Target, a phosphotyrosine protein phosphatase from Archaea: MKLLFVCTANSDRSPTAEEVFKDKHETKSAGIFERSNTVLTRALIKWADKIFCMQEVHKEVALEIEPNAVDKIIVLGIEDIYSRGDPILIKELKKKVGKYLDLE
Starting template, a nanobody, with both chains numbered sequentially: DVQLVESGGGVVQPGGSLRLSCVASGYVSSIVIIGWYRQAPGKEREKVAHIVLGSLLIYADSAKGRFTISRDESKNTVYLQMNSLRPEDTAAYYCRALSARTDRAYWGQGTLVTVSS

Modelled complex:
Amino acid sequence: MKLLFVCTANSDRSPTAEEVFKDKHETKSAGIFERSNTVLTRALIKWADKIFCMQEVHKEVALEIEPNAVDKIIVLGIEDIYSRGDPILIKELKKKVGKYLDLE
Amino acid sequence: DVQLVESGGGVVQPGGSLRLSCVASGYVSSIVIIGWYRQAPGKEREKVAHIVLGSLLIYADSAKGRFTISRDESKNTVYLQMNSLRPEDTAAYYCRALSARTDRAYWGQGTLVTVSS
Repeated sequence: MKLLFVCTANSDRSPTAEEVFKDKHETKSAGIFERSNTVLTRALIKWADKIFCMQEVHKEVALEIEPNAVDKIIVLGIEDIYSRGDPILIKELKKKVGKYLDLE
Repeated sequence: DVQLVESGGGVVQPGGSLRLSCVASGYVSSIVIIGWYRQAPGKEREKVAHIVLGSLLIYADSAKGRFTISRDESKNTVYLQMNSLRPEDTAAYYCRALSARTDRAYWGQGTLVTVSS
């Protein structure tokens, strides 16, 4: 399954999620700031089977770029309080993302 | 956390032009979408033109070819240049900004545009 993870700066939350799920899935991450390592694009949105946004703002930006993506976007509600690779962040990601992957 | 003040509305004849301004203040570095909505009498508020991620310009079909959104970063100002105005463009025009810092949208007070003979 092709999974896209979206956060603000593409520094901590989304790269952590990309790493956590890459063993079993094809994963990418993106940010919504112009200076992110990977900035969110329409091509990335179309590439993904599921899009995991950390917060509502990431979903709104994705839908402004590609309105047809609404049915494949899930908002996790993970705030910008974690460093990259934080064990608490990893546990939250496995819990919140895992239930959407187990249902498929 | 973000304040928006619109200006530039007024009364203009069909075929005329207006330029709206939206001055942003506060924590403006967090804005990821900024642009214009409008609400005509008896209608729902609708998107007009937006700047996404500082560079992607998105126009509603009703605005394409007649309206131009632009930004002056040094003044934290977003403009809507409206040309070839028609009576159906009559509406209150609102500036809206989406903040990545607060995960909220902020609205200006609106500026009234009236297009009539």
Structures and effects alike were computed, each effect by comparing a mutant's modelled interface with that of the template, and nothing here was measured.

The first mutant carried I33Y. I33 sits in CDR1 of the nanobody, where its greasy side chain lay against E60, V61 and E64 on a helix of the target. Taken on its own, I33Y appeared to be binding-neutral in the prediction, and the template was kept. The new tyrosine rested against target E64 only, and the neighboring V32 of the binder lost its contact with target V61, as did binder A100 with target F33. Tyrosine is larger and more polar than isoleucine, and its aromatic ring may have made up for some of the lost aliphatic contact.

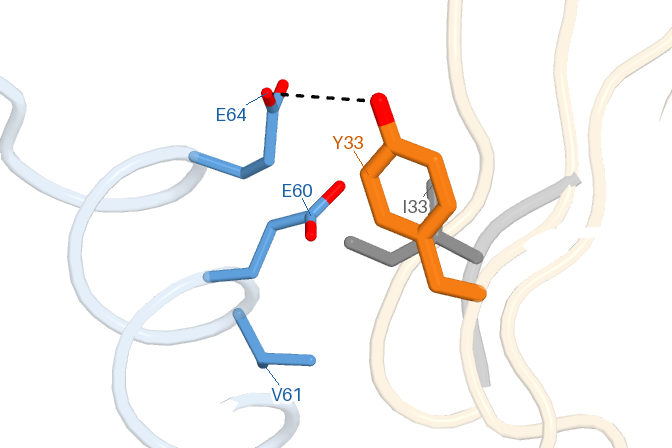
Close-up of I33Y near target residues E60, V61 and E64, with the old side chain in gray, the new one in orange and the target's residues in blue. Throughout, dashed lines are the polar contacts of just the one model drawn; a bond that most other predictions lack is treated as absent in the text.

The next mutant carried S55I, in CDR2. The serine did no more than graze E34, an acidic residue in a loop of the target. As a result of S55I, predicted affinity held, and the template did not change. The isoleucine made no lasting contact with the target. A greasy side chain has little to offer a carboxylate, which is probably why the swap brought no gain, while the original contact was too light for its loss to matter much.

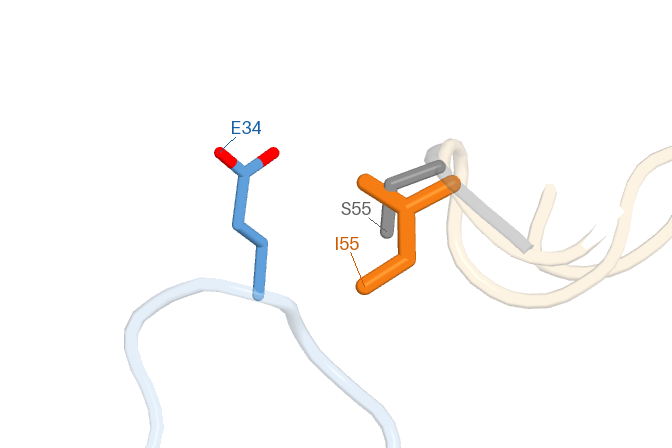
Close-up of S55I near target residue E34.

The same position was then changed to arginine, S55R, again replacing a serine that only brushed target E34. Affinity annotation (S55R): no predicted departure from the running best. The template stayed as it was. Arginine carries the charge opposite to that of E34, yet in the model it touched E34 as lightly as the serine had, with no salt bridge. The likely reading is that a favorable charge counts for little here unless the contact becomes firm.

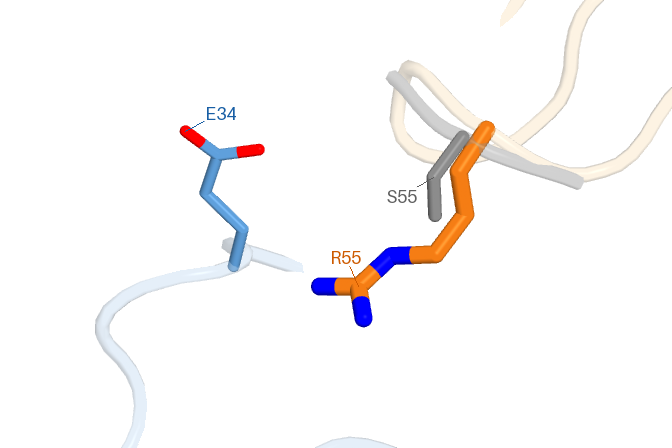
Close-up of S55R near target residue E34.

D103Q came next, in CDR3. The aspartate side chain hydrogen-bonded to the backbone of target E56 and V57 and lay against both residues. Taken on its own, D103Q appeared to favor binding in the prediction, by a plain margin, and it was carried into the template. The glutamine hydrogen-bonded to the side chain of target Q55 instead, and rested against Q55 and V57. Elsewhere, binder V52 gained a contact with target I65, while binder I33 lost its contact with target E60. One probable reason is charge: aspartate is negative and E56 is acidic, so a neutral amide should suit this stretch of the target better.

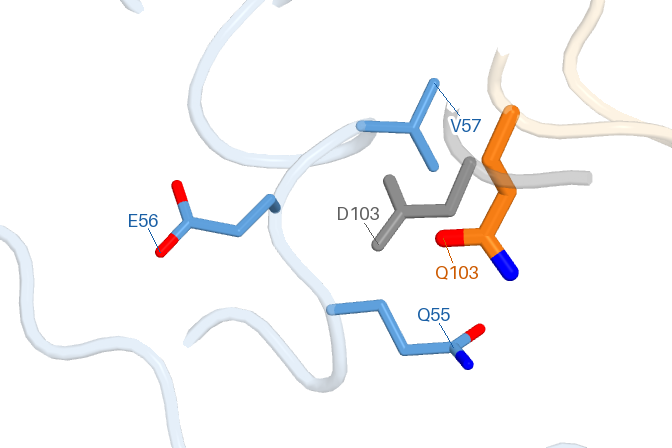
Close-up of D103Q near target residues Q55, E56 and V57.

V32P followed, in CDR1 of the new template. V32 lay against I32 and F33 in a target loop and V61 on a target helix. As a result of V32P, predicted affinity increased, again by a plain margin, and the proline was carried forward. P32 kept the contacts with target I32 and V61 but not the one with F33. Binder A100 also came away from target F33, and Q103 lost its hydrogen bond to Q55. The mutant therefore had fewer listed contacts than its template, and the contacts do not explain the gain.

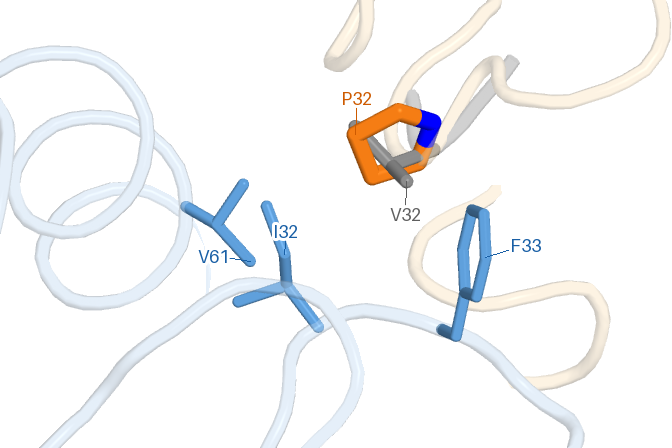
Close-up of V32P near target residues I32, F33 and V61.

G54Q was tried in CDR2. The glycine, with no side chain to speak of, just reached target E34. Affinity annotation (G54Q): no predicted departure from the running best. The template was retained. The glutamine lay against E34, but the salt bridge between binder R71, a framework residue, and the same glutamate disappeared. A new polar contact and a lost charge pair on one target residue may roughly have cancelled out.

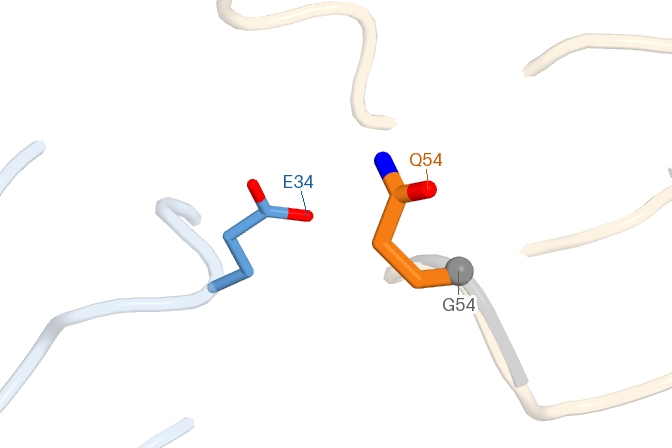
Close-up of G54Q near target residue E34.

P32I returned to position 32 in CDR1, where the proline touched target I32 and V61. Taken on its own, P32I appeared to disfavor binding strongly in the prediction, and the proline stayed. The isoleucine in fact touched more of the target, resting against I32, F33 and V61, and Q103 regained its hydrogen bond to Q55. The only listed loss was the contact between binder I58 and target E64. That seems a small change for so large a drop, so the contacts leave it unexplained. Contact count was evidently a poor guide at this position.

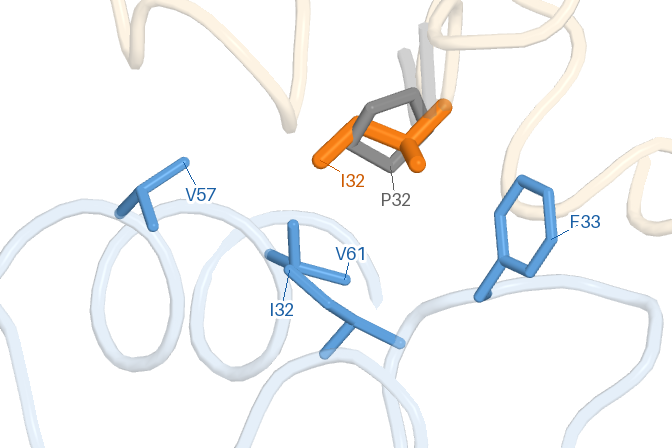
Close-up of P32I near target residues I32, F33, V57 and V61.

L53D altered CDR2. L53 filled a greasy patch of the target, touching I32, V39 and L40 from its loops and V61 from a helix. As a result of L53D, predicted affinity decreased sharply, and the mutant was dropped. The aspartate turned to target F33 and E34, hydrogen-bonding to the backbone of E34 while holding its own negative charge close to that residue's. The R71 salt bridge with E34 was lost. Some contacts appeared, with P32 and A100 both reaching target F33 and S55 hydrogen-bonding to E34, but they did not offset the damage. The likely cause is that a small charged group cannot replace leucine's aliphatic bulk against four hydrophobic residues.

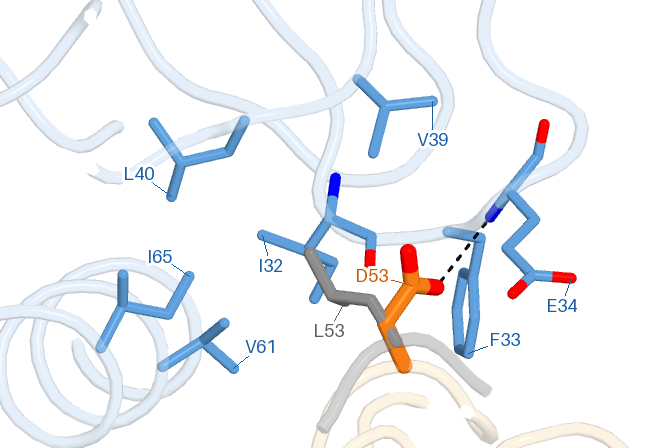
Close-up of L53D near target residues I32, F33, E34, V39, L40, V61 and I65.

S29L swapped a serine in CDR1 that made only glancing contact with target F33. Affinity annotation (S29L): no predicted departure from the running best. The template stood. The leucine, though larger and greasier, met F33 just as lightly. The added bulk apparently found no firm surface to rest on, which fits the flat result.

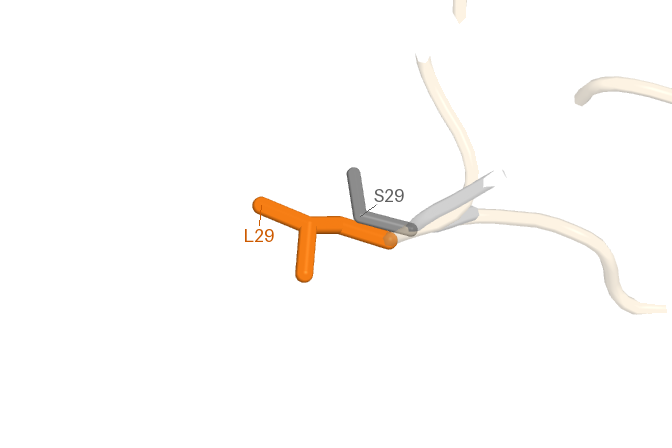
Close-up of S29L, with no target residue close enough to be drawn.

I33Y was then repeated in the current template, which now held P32 and Q103. As before, I33 in CDR1 lay against target E60, V61 and E64. Taken on its own, I33Y appeared to disfavor binding strongly in this background, according to the prediction, and the isoleucine was kept. The tyrosine again touched only E64. This time, however, the losses spread through CDR2: H50 gave up its hydrogen bond to E64, and V52 and I58 both lost contact with that glutamate. The larger, more polar ring probably fits less well here than isoleucine does. The same swap had been neutral in the starting design, so its cost depends on the surroundings, and whether P32 or Q103 made the difference was not isolated.

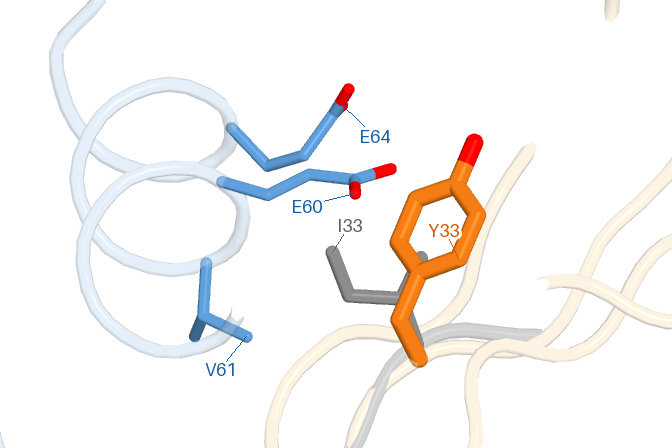
Close-up of I33Y in the later template, near target residues E60, V61 and E64.

L53K tested a basic side chain at the CDR2 position where leucine touched target I32, V39, L40 and V61. As a result of L53K, predicted affinity decreased sharply, and the template was unchanged. The lysine only skimmed target I32 and E34, and the R71 salt bridge with E34 was lost. Lysine has the charge opposite to that of E34, so like-charge repulsion cannot account for this drop. The loss of hydrophobic contact, common to the lysine and the aspartate, is the more probable cause.

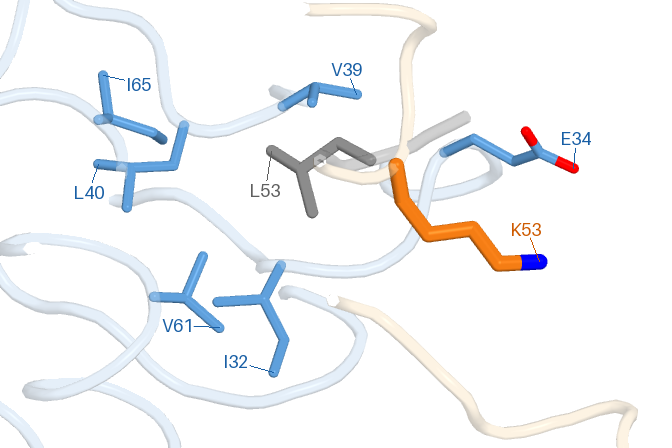
Close-up of L53K near target residues I32, E34, V39, L40, V61 and I65.

S99E was made in CDR3, where the serine had slight contact with target V57. Affinity annotation (S99E): no predicted departure from the running best. The serine remained. The glutamate made no lasting contact with the target at all. Since the serine had contributed so little, there was probably little to lose.

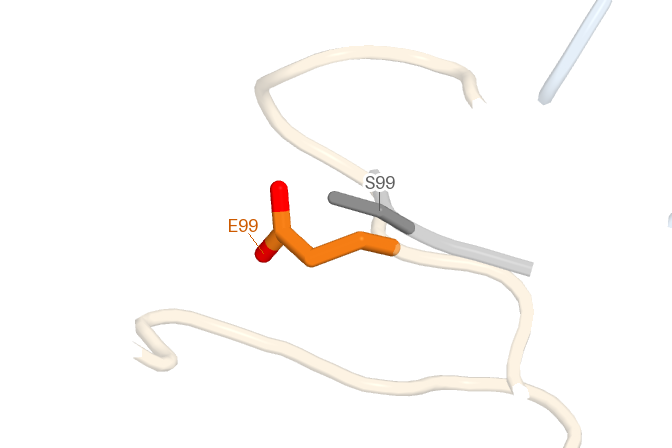
Close-up of S99E, with no target residue close enough to be drawn.

S30T enlarged a CDR1 serine that met target F33 only at its edge. Taken on its own, S30T appeared to be binding-neutral in the prediction, and the template was left alone. The threonine did settle against F33, as its extra methyl group might allow. One more small contact with this phenylalanine seems to be worth little by itself.

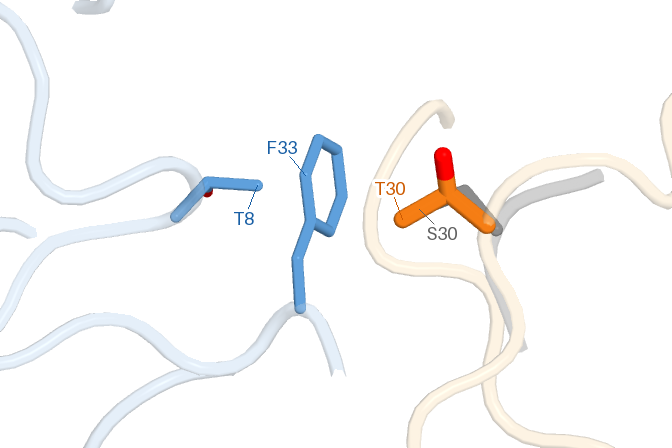
Close-up of S30T near target residues T8 and F33.

L53E placed the longer acid at position 53, again in place of the leucine against target I32, V39, L40 and V61. As a result of L53E, predicted affinity decreased, plainly though less steeply than with aspartate or lysine. The leucine was retained. The glutamate lay against target F33, with its negative charge near that of E34, and P32 also gained contact with F33. The salt bridge from R71 to E34 was lost once more. As with the other charged side chains, the likely fault is the abandoned greasy patch.

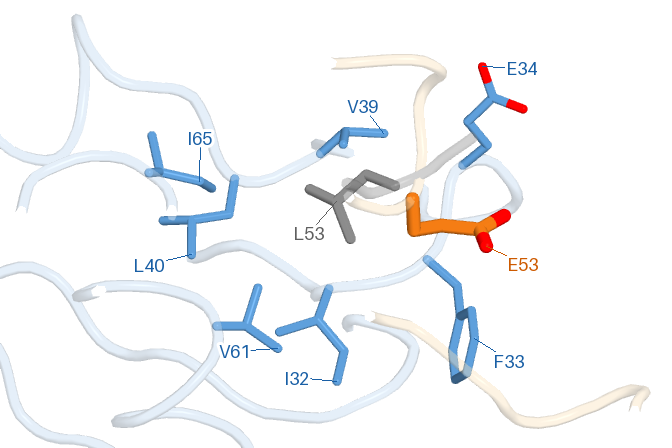
Close-up of L53E near target residues I32, F33, E34, V39, L40, V61 and I65.

Q103N shortened the CDR3 side chain that lay against target Q55 and V57. Affinity annotation (Q103N): no predicted departure from the running best. The glutamine stayed in the template. Asparagine kept the contact with V57 but no longer reached Q55, as expected of a shorter chain. Both residues are neutral amides, and that shared character may matter more here than the extra length.

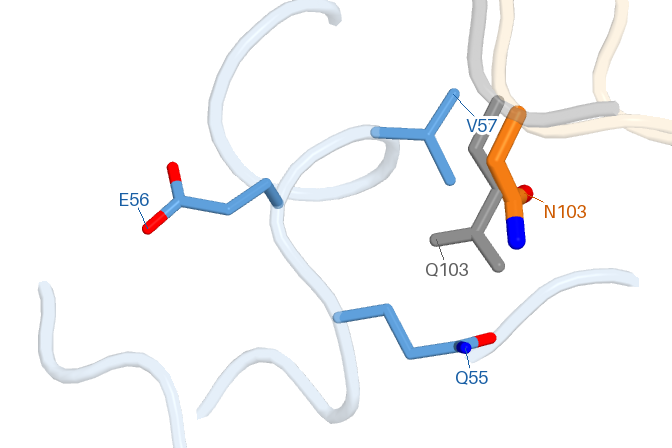
Close-up of Q103N near target residues Q55, E56 and V57.

V28I lengthened a CDR1 side chain that had no lasting contact with the target. Taken on its own, V28I appeared to favor binding in the prediction, by a plain margin, and it was carried forward. The isoleucine just reached target E34, and neighboring S29 came to rest against the same residue, while V52 lost its contact with E64. These shifts are small and run in both directions, so they do not clearly account for the gain.

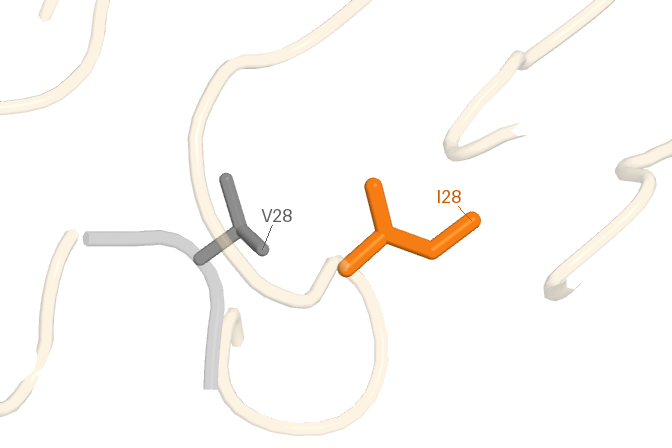
Close-up of V28I, with the old binder laid onto the new pose and no target residue close enough to be drawn.

This last mutant was the best of the series. It combined V28I/V32P/D103Q and was predicted to bind far better than the starting design.

Final design: DVQLVESGGGVVQPGGSLRLSCVASGYISSIPIIGWYRQAPGKEREKVAHIVLGSLLIYADSAKGRFTISRDESKNTVYLQMNSLRPEDTAAYYCRALSARTQRAYWGQGTLVTVSS

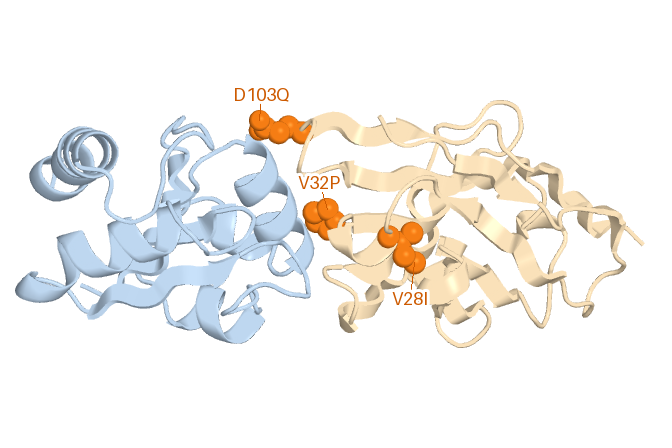
The whole final complex, with the target in pale blue, the binder in pale orange and the side chains that differ from the start shown as orange spheres.

Taken together, the predictions favor a binder that sets a greasy center against this target and surrounds it with matched charges. The clearest requirement was at position 53, where leucine met target I32, V39, L40 and V61. Aspartate, glutamate and lysine were all predicted to weaken binding there, so a charge of either sign is best avoided. Position 33 favored isoleucine against V61 and E64. Tyrosine was tolerated in the starting design but costly in the later template, so it is a risk rather than a fixed fault.

At position 32, proline was predicted to be better than either valine or isoleucine, for reasons the contacts do not show. Position 103, beside Q55 and V57, favored a neutral amide over aspartate, with glutamine and asparagine about equal. At position 28, isoleucine was modelled as better than valine, again without a clear cause.

The target's acidic residues also attract basic partners. In the final model, K47 and H50 engaged E64, R96 paired with E60, and R71 paired with E34. None of these four was itself mutated, so their worth is inferred from charge alone, and G54Q lost the R71 pair without a predicted penalty. Positions 29, 30, 54, 55 and 99 accepted the swaps tried with no predicted gain or loss, which makes them poor places to seek affinity through single changes of the kinds tested. What the predictions most advise against is trading the buried leucine for a charge, or judging a swap by its number of contacts alone.